Side-chain changes in a minibinder against a fungal DUF718 domain protein

The surface covered by the binder was mostly helical, with some loop residues alongside. It combined nonpolar side chains, including tryptophan, methionine, phenylalanine and proline, with glutamates and arginines. The target was a DUF718 domain protein from leotiomyceta, and the sequence used may represent only one domain of it. The binder was a minibinder of 70 residues. All structures were modelled, and every effect on binding described here was calculated rather than measured.

Target sequence: MSDELPRRFAQTIKLKPEHVAEYKQVHARVWPEVLAQNEQCNIRDYSIFYDDQSHYLFASFKYVGTDFASDMKRMAENPRVREWWKMTDAFQESLVPGAVSSESVEPSWWKPIEEVFYQP

Starting binder sequence: GDFFNYDTDDPELRRRMIAEAIEALEERIAIFKQLLAKYTDKGNKIYKIAKKFLAHAREDLAENRAKYAA

The two are predicted to dock like this:
């Protein structure tokens, strides 16, 4: 039996202030196709937080699979996920130099940020 | 598709899944219409996205309504 722990990720990006209402609206009822793909790609405990002073979004999630690169590739190949990303990307401004979209692996659209403390 | 963890061999469950898809698509269409009402410049990126995906959602809705009626 392998002793594999879920991996934890945190990411940040700027939300365009003029699109705050639309962003919240679409996330109140995320497309079922997108939710299903997240689950199938071993993503768990996915949260997005918004700070209305900085206009930053903060996302966190756990990965419970065995091959992250393969699962993320499979997610990026889903046409409905790609449509979802084209919409949500239009509401956001990447903090990563050279980033163009969520469809790109490098540079990433969301900025990965460091975990500095974890208590299980 | 394979997005749902339900057994697709159960006709009653399949009908409920199609009904849920119809509801989700109707809501999605309403959001795209709101975006098109707000962003009217045809060169605007949000206008282009909303127009394209509204057409896709309408096609998906028609397909799912046909499956539900069958």

In the starting model, binder F3 and F4, in the N-terminal loop, rested against target E33 and P32. The first helix ran along the target from P32 to E22, forming salt bridges through E27, R28 and K38, and Y39 in the following loop reached target H19. The second helix covered the target from R80 to F91. Each variant was made from, and compared with, the best design up to that point, called the template.

With D2→H, in the N-terminal loop, predicted binding was essentially unchanged. The aspartate had no persistent contact with the target, and the histidine only grazed target R80, apparently too lightly to matter. The starting design remained the template.

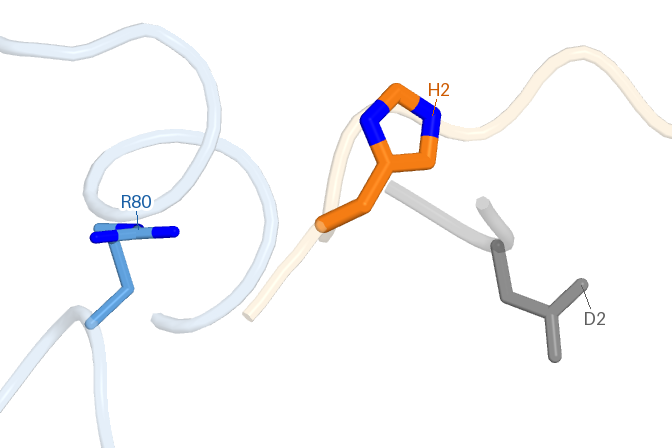
D2→H near target R80, with the old binder laid onto the new pose; in the close-ups, the old side chain is gray, the new one orange and target residues blue. Each close-up shows one of several predicted models, with close polar atoms joined by dashes; only those that persist from model to model count as bonds in the text.

F3→Y, at the next position, was predicted to improve binding. The phenylalanine had lain against target E33, whereas the tyrosine settled against target P79 and R80. Tyrosine keeps an aromatic ring, a good partner for proline and arginine, and adds a hydroxyl that may have suited this partly polar site. This variant became the template.

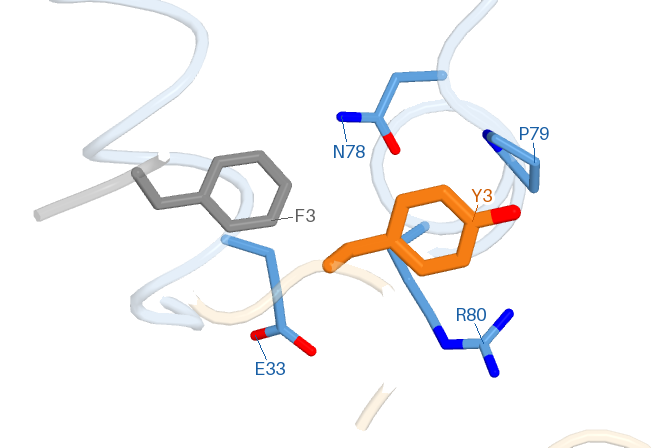
F3→Y with target E33, N78, P79 and R80, the old binder laid onto the new pose.

A24→I, in the first helix, was predicted to impair binding severely. Both side chains touched target P32, but with isoleucine present, binder F4 lost its contact with that proline, and binder Y3 moved onto it from target P79 and R80. The larger side chain probably crowded the N-terminal loop out of position. Alanine was retained.

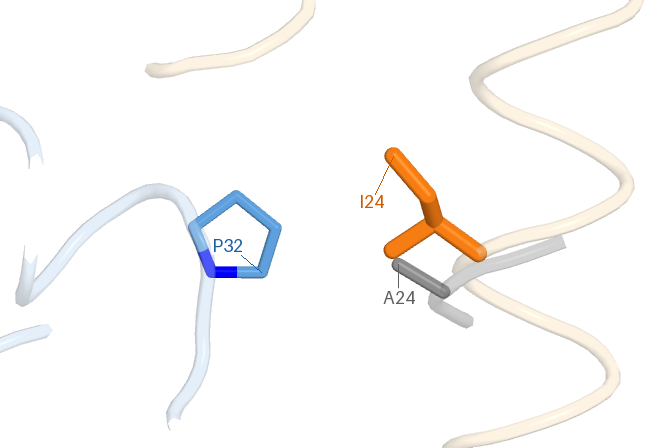
A24→I beside target P32.

The variant F4→H was much less likely to bind, by the model. Histidine lay against target P32 and E33 as phenylalanine had, yet binder Y3 lost target P79 and R80, and binder I31 lost target Q25. A smaller, more polar ring may have anchored the loop less well, and the change was discarded.

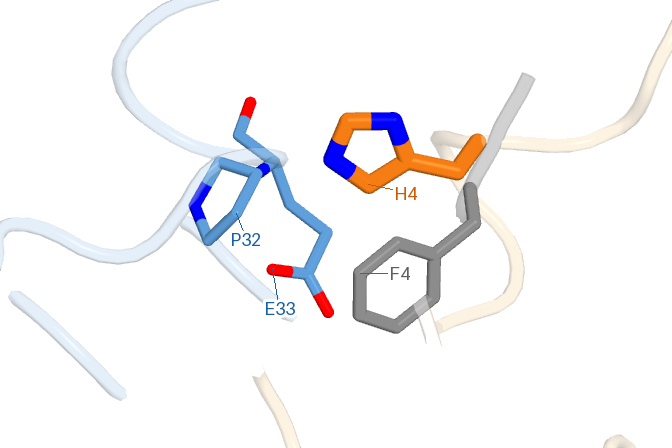
F4→H with target P32 and E33.

For R28→M, in the first helix, predicted binding was greatly reduced. The arginine had rested on target W31 and formed a salt bridge with target E33, although it also lay near the like-charged target R80. Methionine instead met target Q25 and V26 in a shifted pose. Binder A21 and A24 found new contacts, but Y3 left target P79 and R80, and F4 left target E33. The arginine, which was kept, therefore seemed to help fix the binder's position on the target.

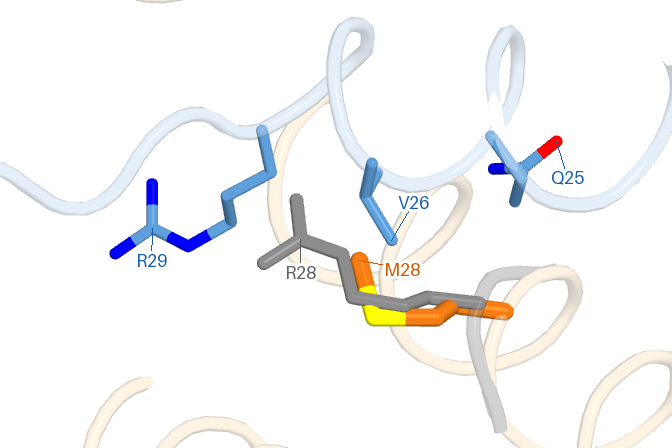
R28→M with target Q25, V26 and R29, the old binder laid onto the new pose.

H56→K, in the second helix, was predicted to weaken binding sharply. The histidine had lain against target E83 and hydrogen-bonded to it. Lysine could in principle pair with that glutamate, but the variant could not be placed reliably on the target, so its contacts could not be interpreted. A flexible cation close to target R80 may have been a poor substitute for a compact polar ring. The template stood.

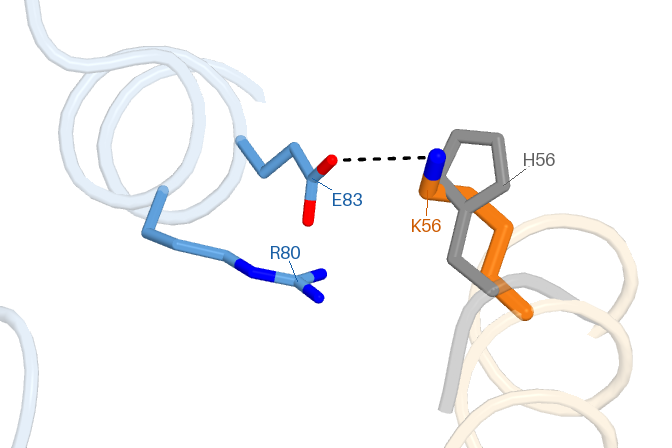
H56→K with target R80 and E83.

The charge reversal E27→K, in the first helix, was predicted to diminish binding greatly. The glutamate had formed a salt bridge with target R29, and the lysine variant gave no dependable model of the complex. Replacing an attraction with a repulsion was the likely cause, and E27 was retained.

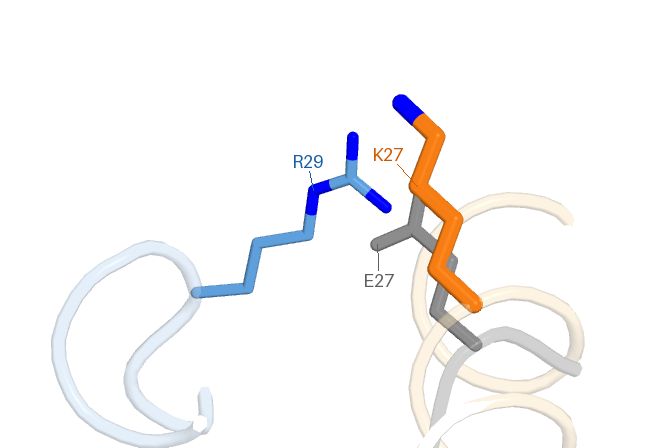
E27→K beside target R29.

A24→V also left the design far less likely to bind, by the model. Valine maintained the contact with target P32, but as with isoleucine, binder F4 lost that proline and Y3 moved onto it from target P79 and R80. The shared pattern suggested that there was little room beyond a methyl group here, although both β-branched residues also favor helices less than alanine does. The change was dropped.

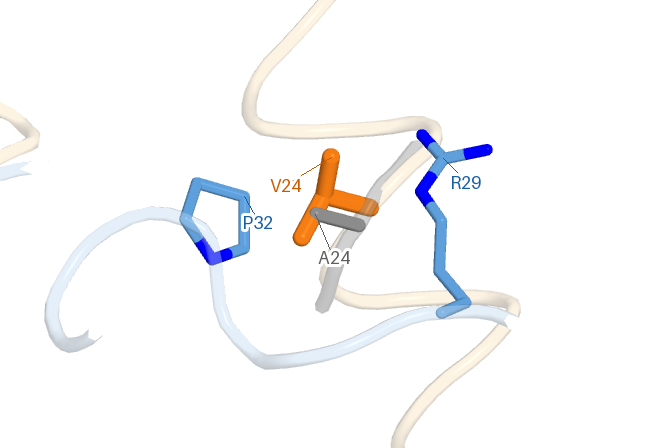
A24→V with target R29 and P32.

D2→N was predicted to strengthen binding. Neither residue made a lasting contact with the target, and elsewhere binder K38 lost some packing against target E22, so the contacts did not explain the gain. Loss of the negative charge was not an evident explanation either, since histidine had brought no benefit. The asparagine was carried forward alongside Y3.

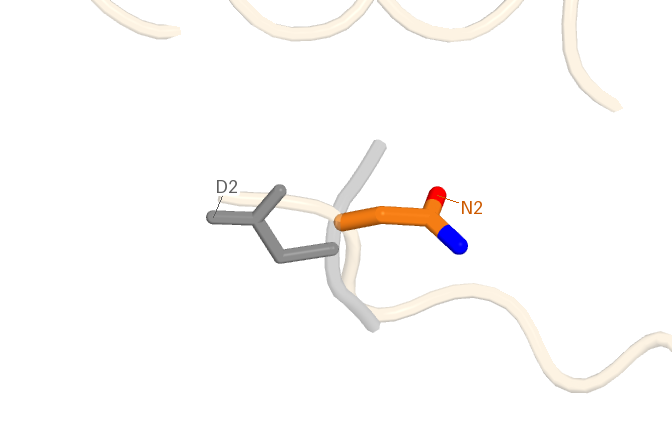
D2→N, with no target residue close enough to be drawn.

F4→R was predicted to impair binding heavily. Whereas phenylalanine had covered target P32 and E33, arginine found no stable contact, despite its potential to pair with the glutamate. Binder I31 gained target V26, but Y3 again lost target P79 and R80, and Y39 lost its packing against target E22. Together with the histidine variant, this suggested that a nonpolar ring at position 4 held the loop in place. F4 was kept.

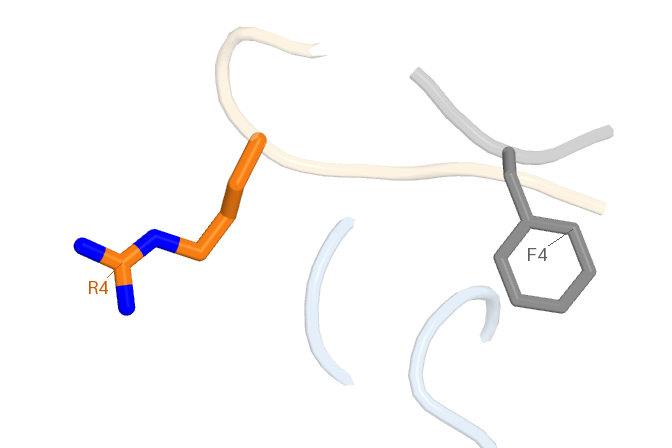
F4→R, with the old binder laid onto the new pose and no target residue close enough to be drawn.

With H56→Y, predicted binding fell steeply. Tyrosine still lay against target E83 but did not reproduce the histidine's hydrogen bond, perhaps because its hydroxyl sits farther from the backbone. Contacts gained elsewhere, including a hydrogen bond from the backbone of binder G1 to target R80, evidently did not compensate. The template was unchanged.

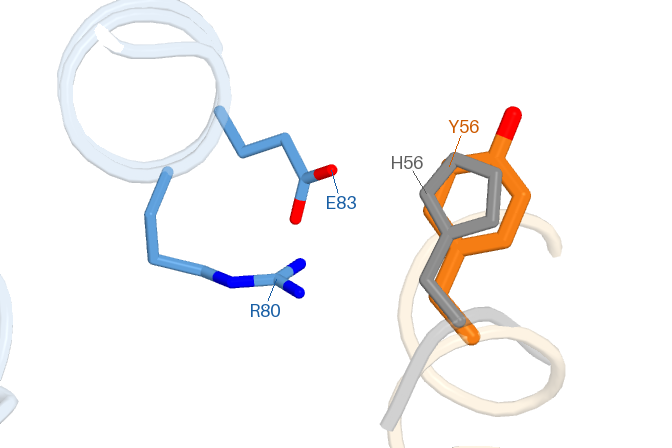
H56→Y with target R80 and E83.

L35→W, in the first helix, was predicted to boost binding. Leucine had contacted only target E22. Tryptophan kept that contact, extended to target V26, M87 and F91, and hydrogen-bonded to target Q25. The indole apparently filled a nonpolar space that leucine could not reach while also supplying a polar partner for the glutamine. Relative to the template, binder F32 also gained contact with target M87, and H56 with target R80. This variant became the new template.

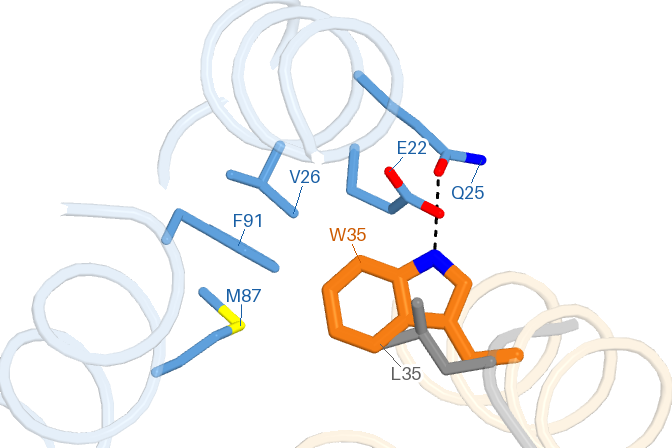
L35→W among target E22, Q25, V26, M87 and F91.

F32→Y, one helical turn away, was predicted to weaken binding. Phenylalanine had sat against target W31 and M87, whereas tyrosine only brushed them. The added hydroxyl probably fitted poorly against these largely nonpolar side chains, in contrast to the more polar surroundings of position 3. Phenylalanine was retained.

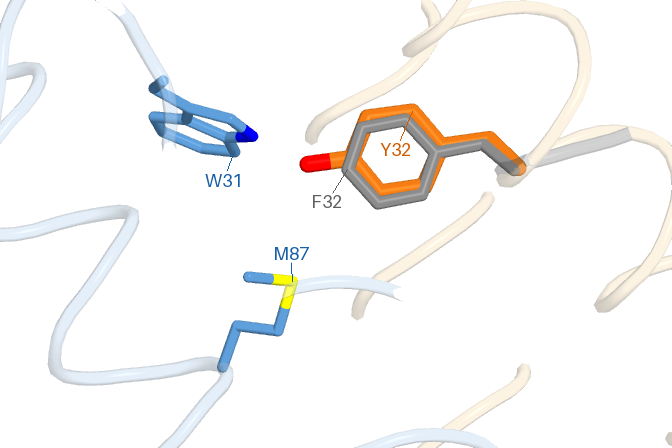
F32→Y with target W31 and M87.

The variant H56→F was less likely to bind, by the model. Phenylalanine still touched target E83 but lost both the hydrogen bond to it and the contact with target R80, while binder R28 came near that like-charged arginine. Neither aromatic replacement preserved the hydrogen bond, and lysine had given no reliable complex, which suggested that the size and bonding geometry of histidine mattered. H56 was kept.

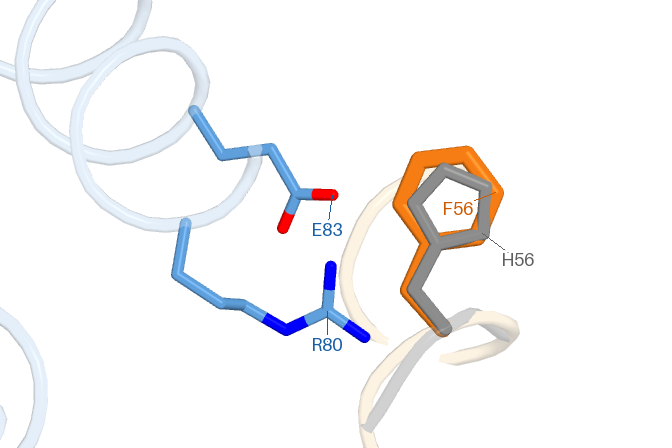
H56→F with target R80 and E83.

K38→R, near the end of the first helix, left predicted binding about the same. Both residues formed a salt bridge with target E22, so either cation appeared adequate. The template kept its lysine.

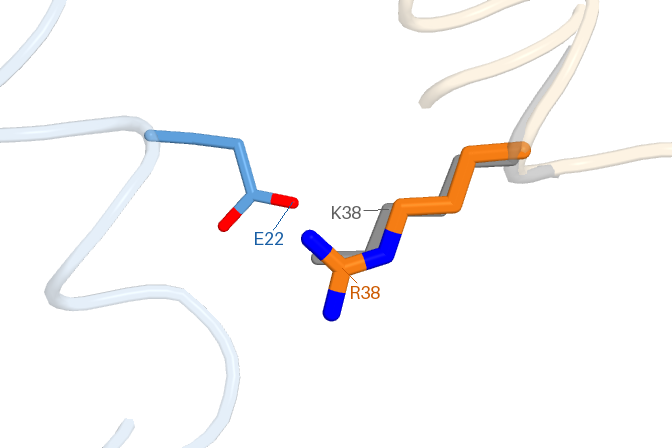
K38→R beside target E22.

For Y39→F, in the loop between the helices, predicted binding was likewise little changed. Phenylalanine lost the tyrosine's hydrogen bonds to target H19 and E22 but remained against both residues. The ring thus seemed to matter more than the hydroxyl, possibly because water could satisfy the same polar groups. The change was not adopted.

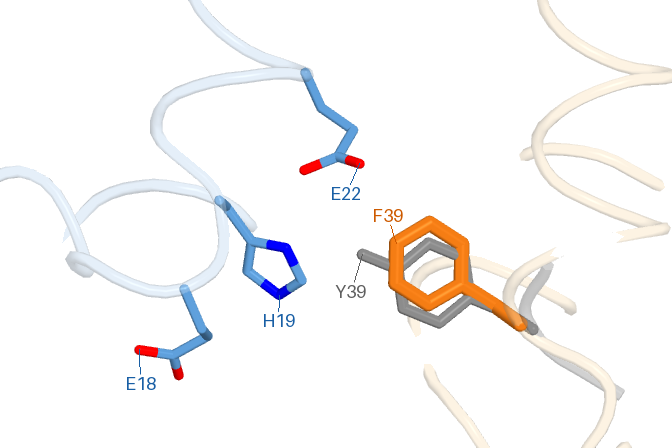
Y39→F with target E18, H19 and E22.

The best design overall carried D2→N + F3→Y + L35→W. It was predicted to bind far better than the starting design, and its interface was modelled with confidence.

Final binder sequence: GNYFNYDTDDPELRRRMIAEAIEALEERIAIFKQWLAKYTDKGNKIYKIAKKFLAHAREDLAENRAKYAA

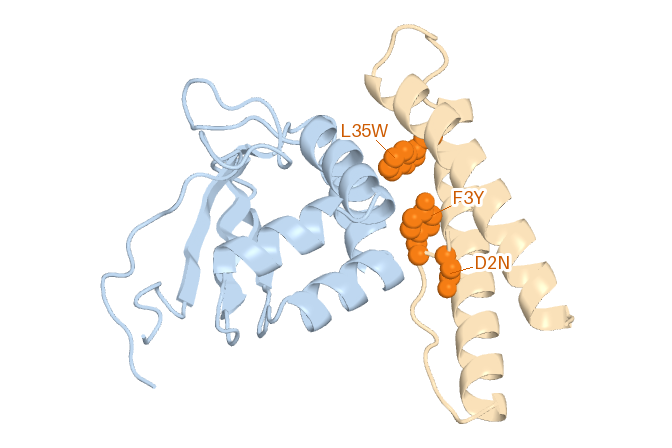
The whole final complex, with the target in pale blue, the binder in pale orange and the side chains that differ from the start as orange spheres.

Taken together, the predictions favored a nonpolar center flanked by matched polar groups. At the center, they favored tryptophan at binder position 35, reaching target V26, M87 and F91 and bonding to Q25, and phenylalanine at position 32 against target W31 and M87. Around target P32, they favored phenylalanine at binder position 4 and a small alanine at 24, with tyrosine at 3 extending to target P79 and R80. Asparagine was preferred at binder position 2, for reasons that remained unclear.

The favored polar pairings were binder E27 with target R29, binder R28 with target E33 and W31, and binder H56 with target E83. Position 38 accepted either lysine or arginine, and position 39 either tyrosine or phenylalanine. Binder I31, Q34, K45, I46, I49, F53 and D60 also contacted the target but were not varied. The predictions argued against branched side chains at 24, polar or charged residues at 4, a hydroxyl at 32, charge reversal at 27, an uncharged methionine at 28, and lysine or a larger aromatic ring at 56.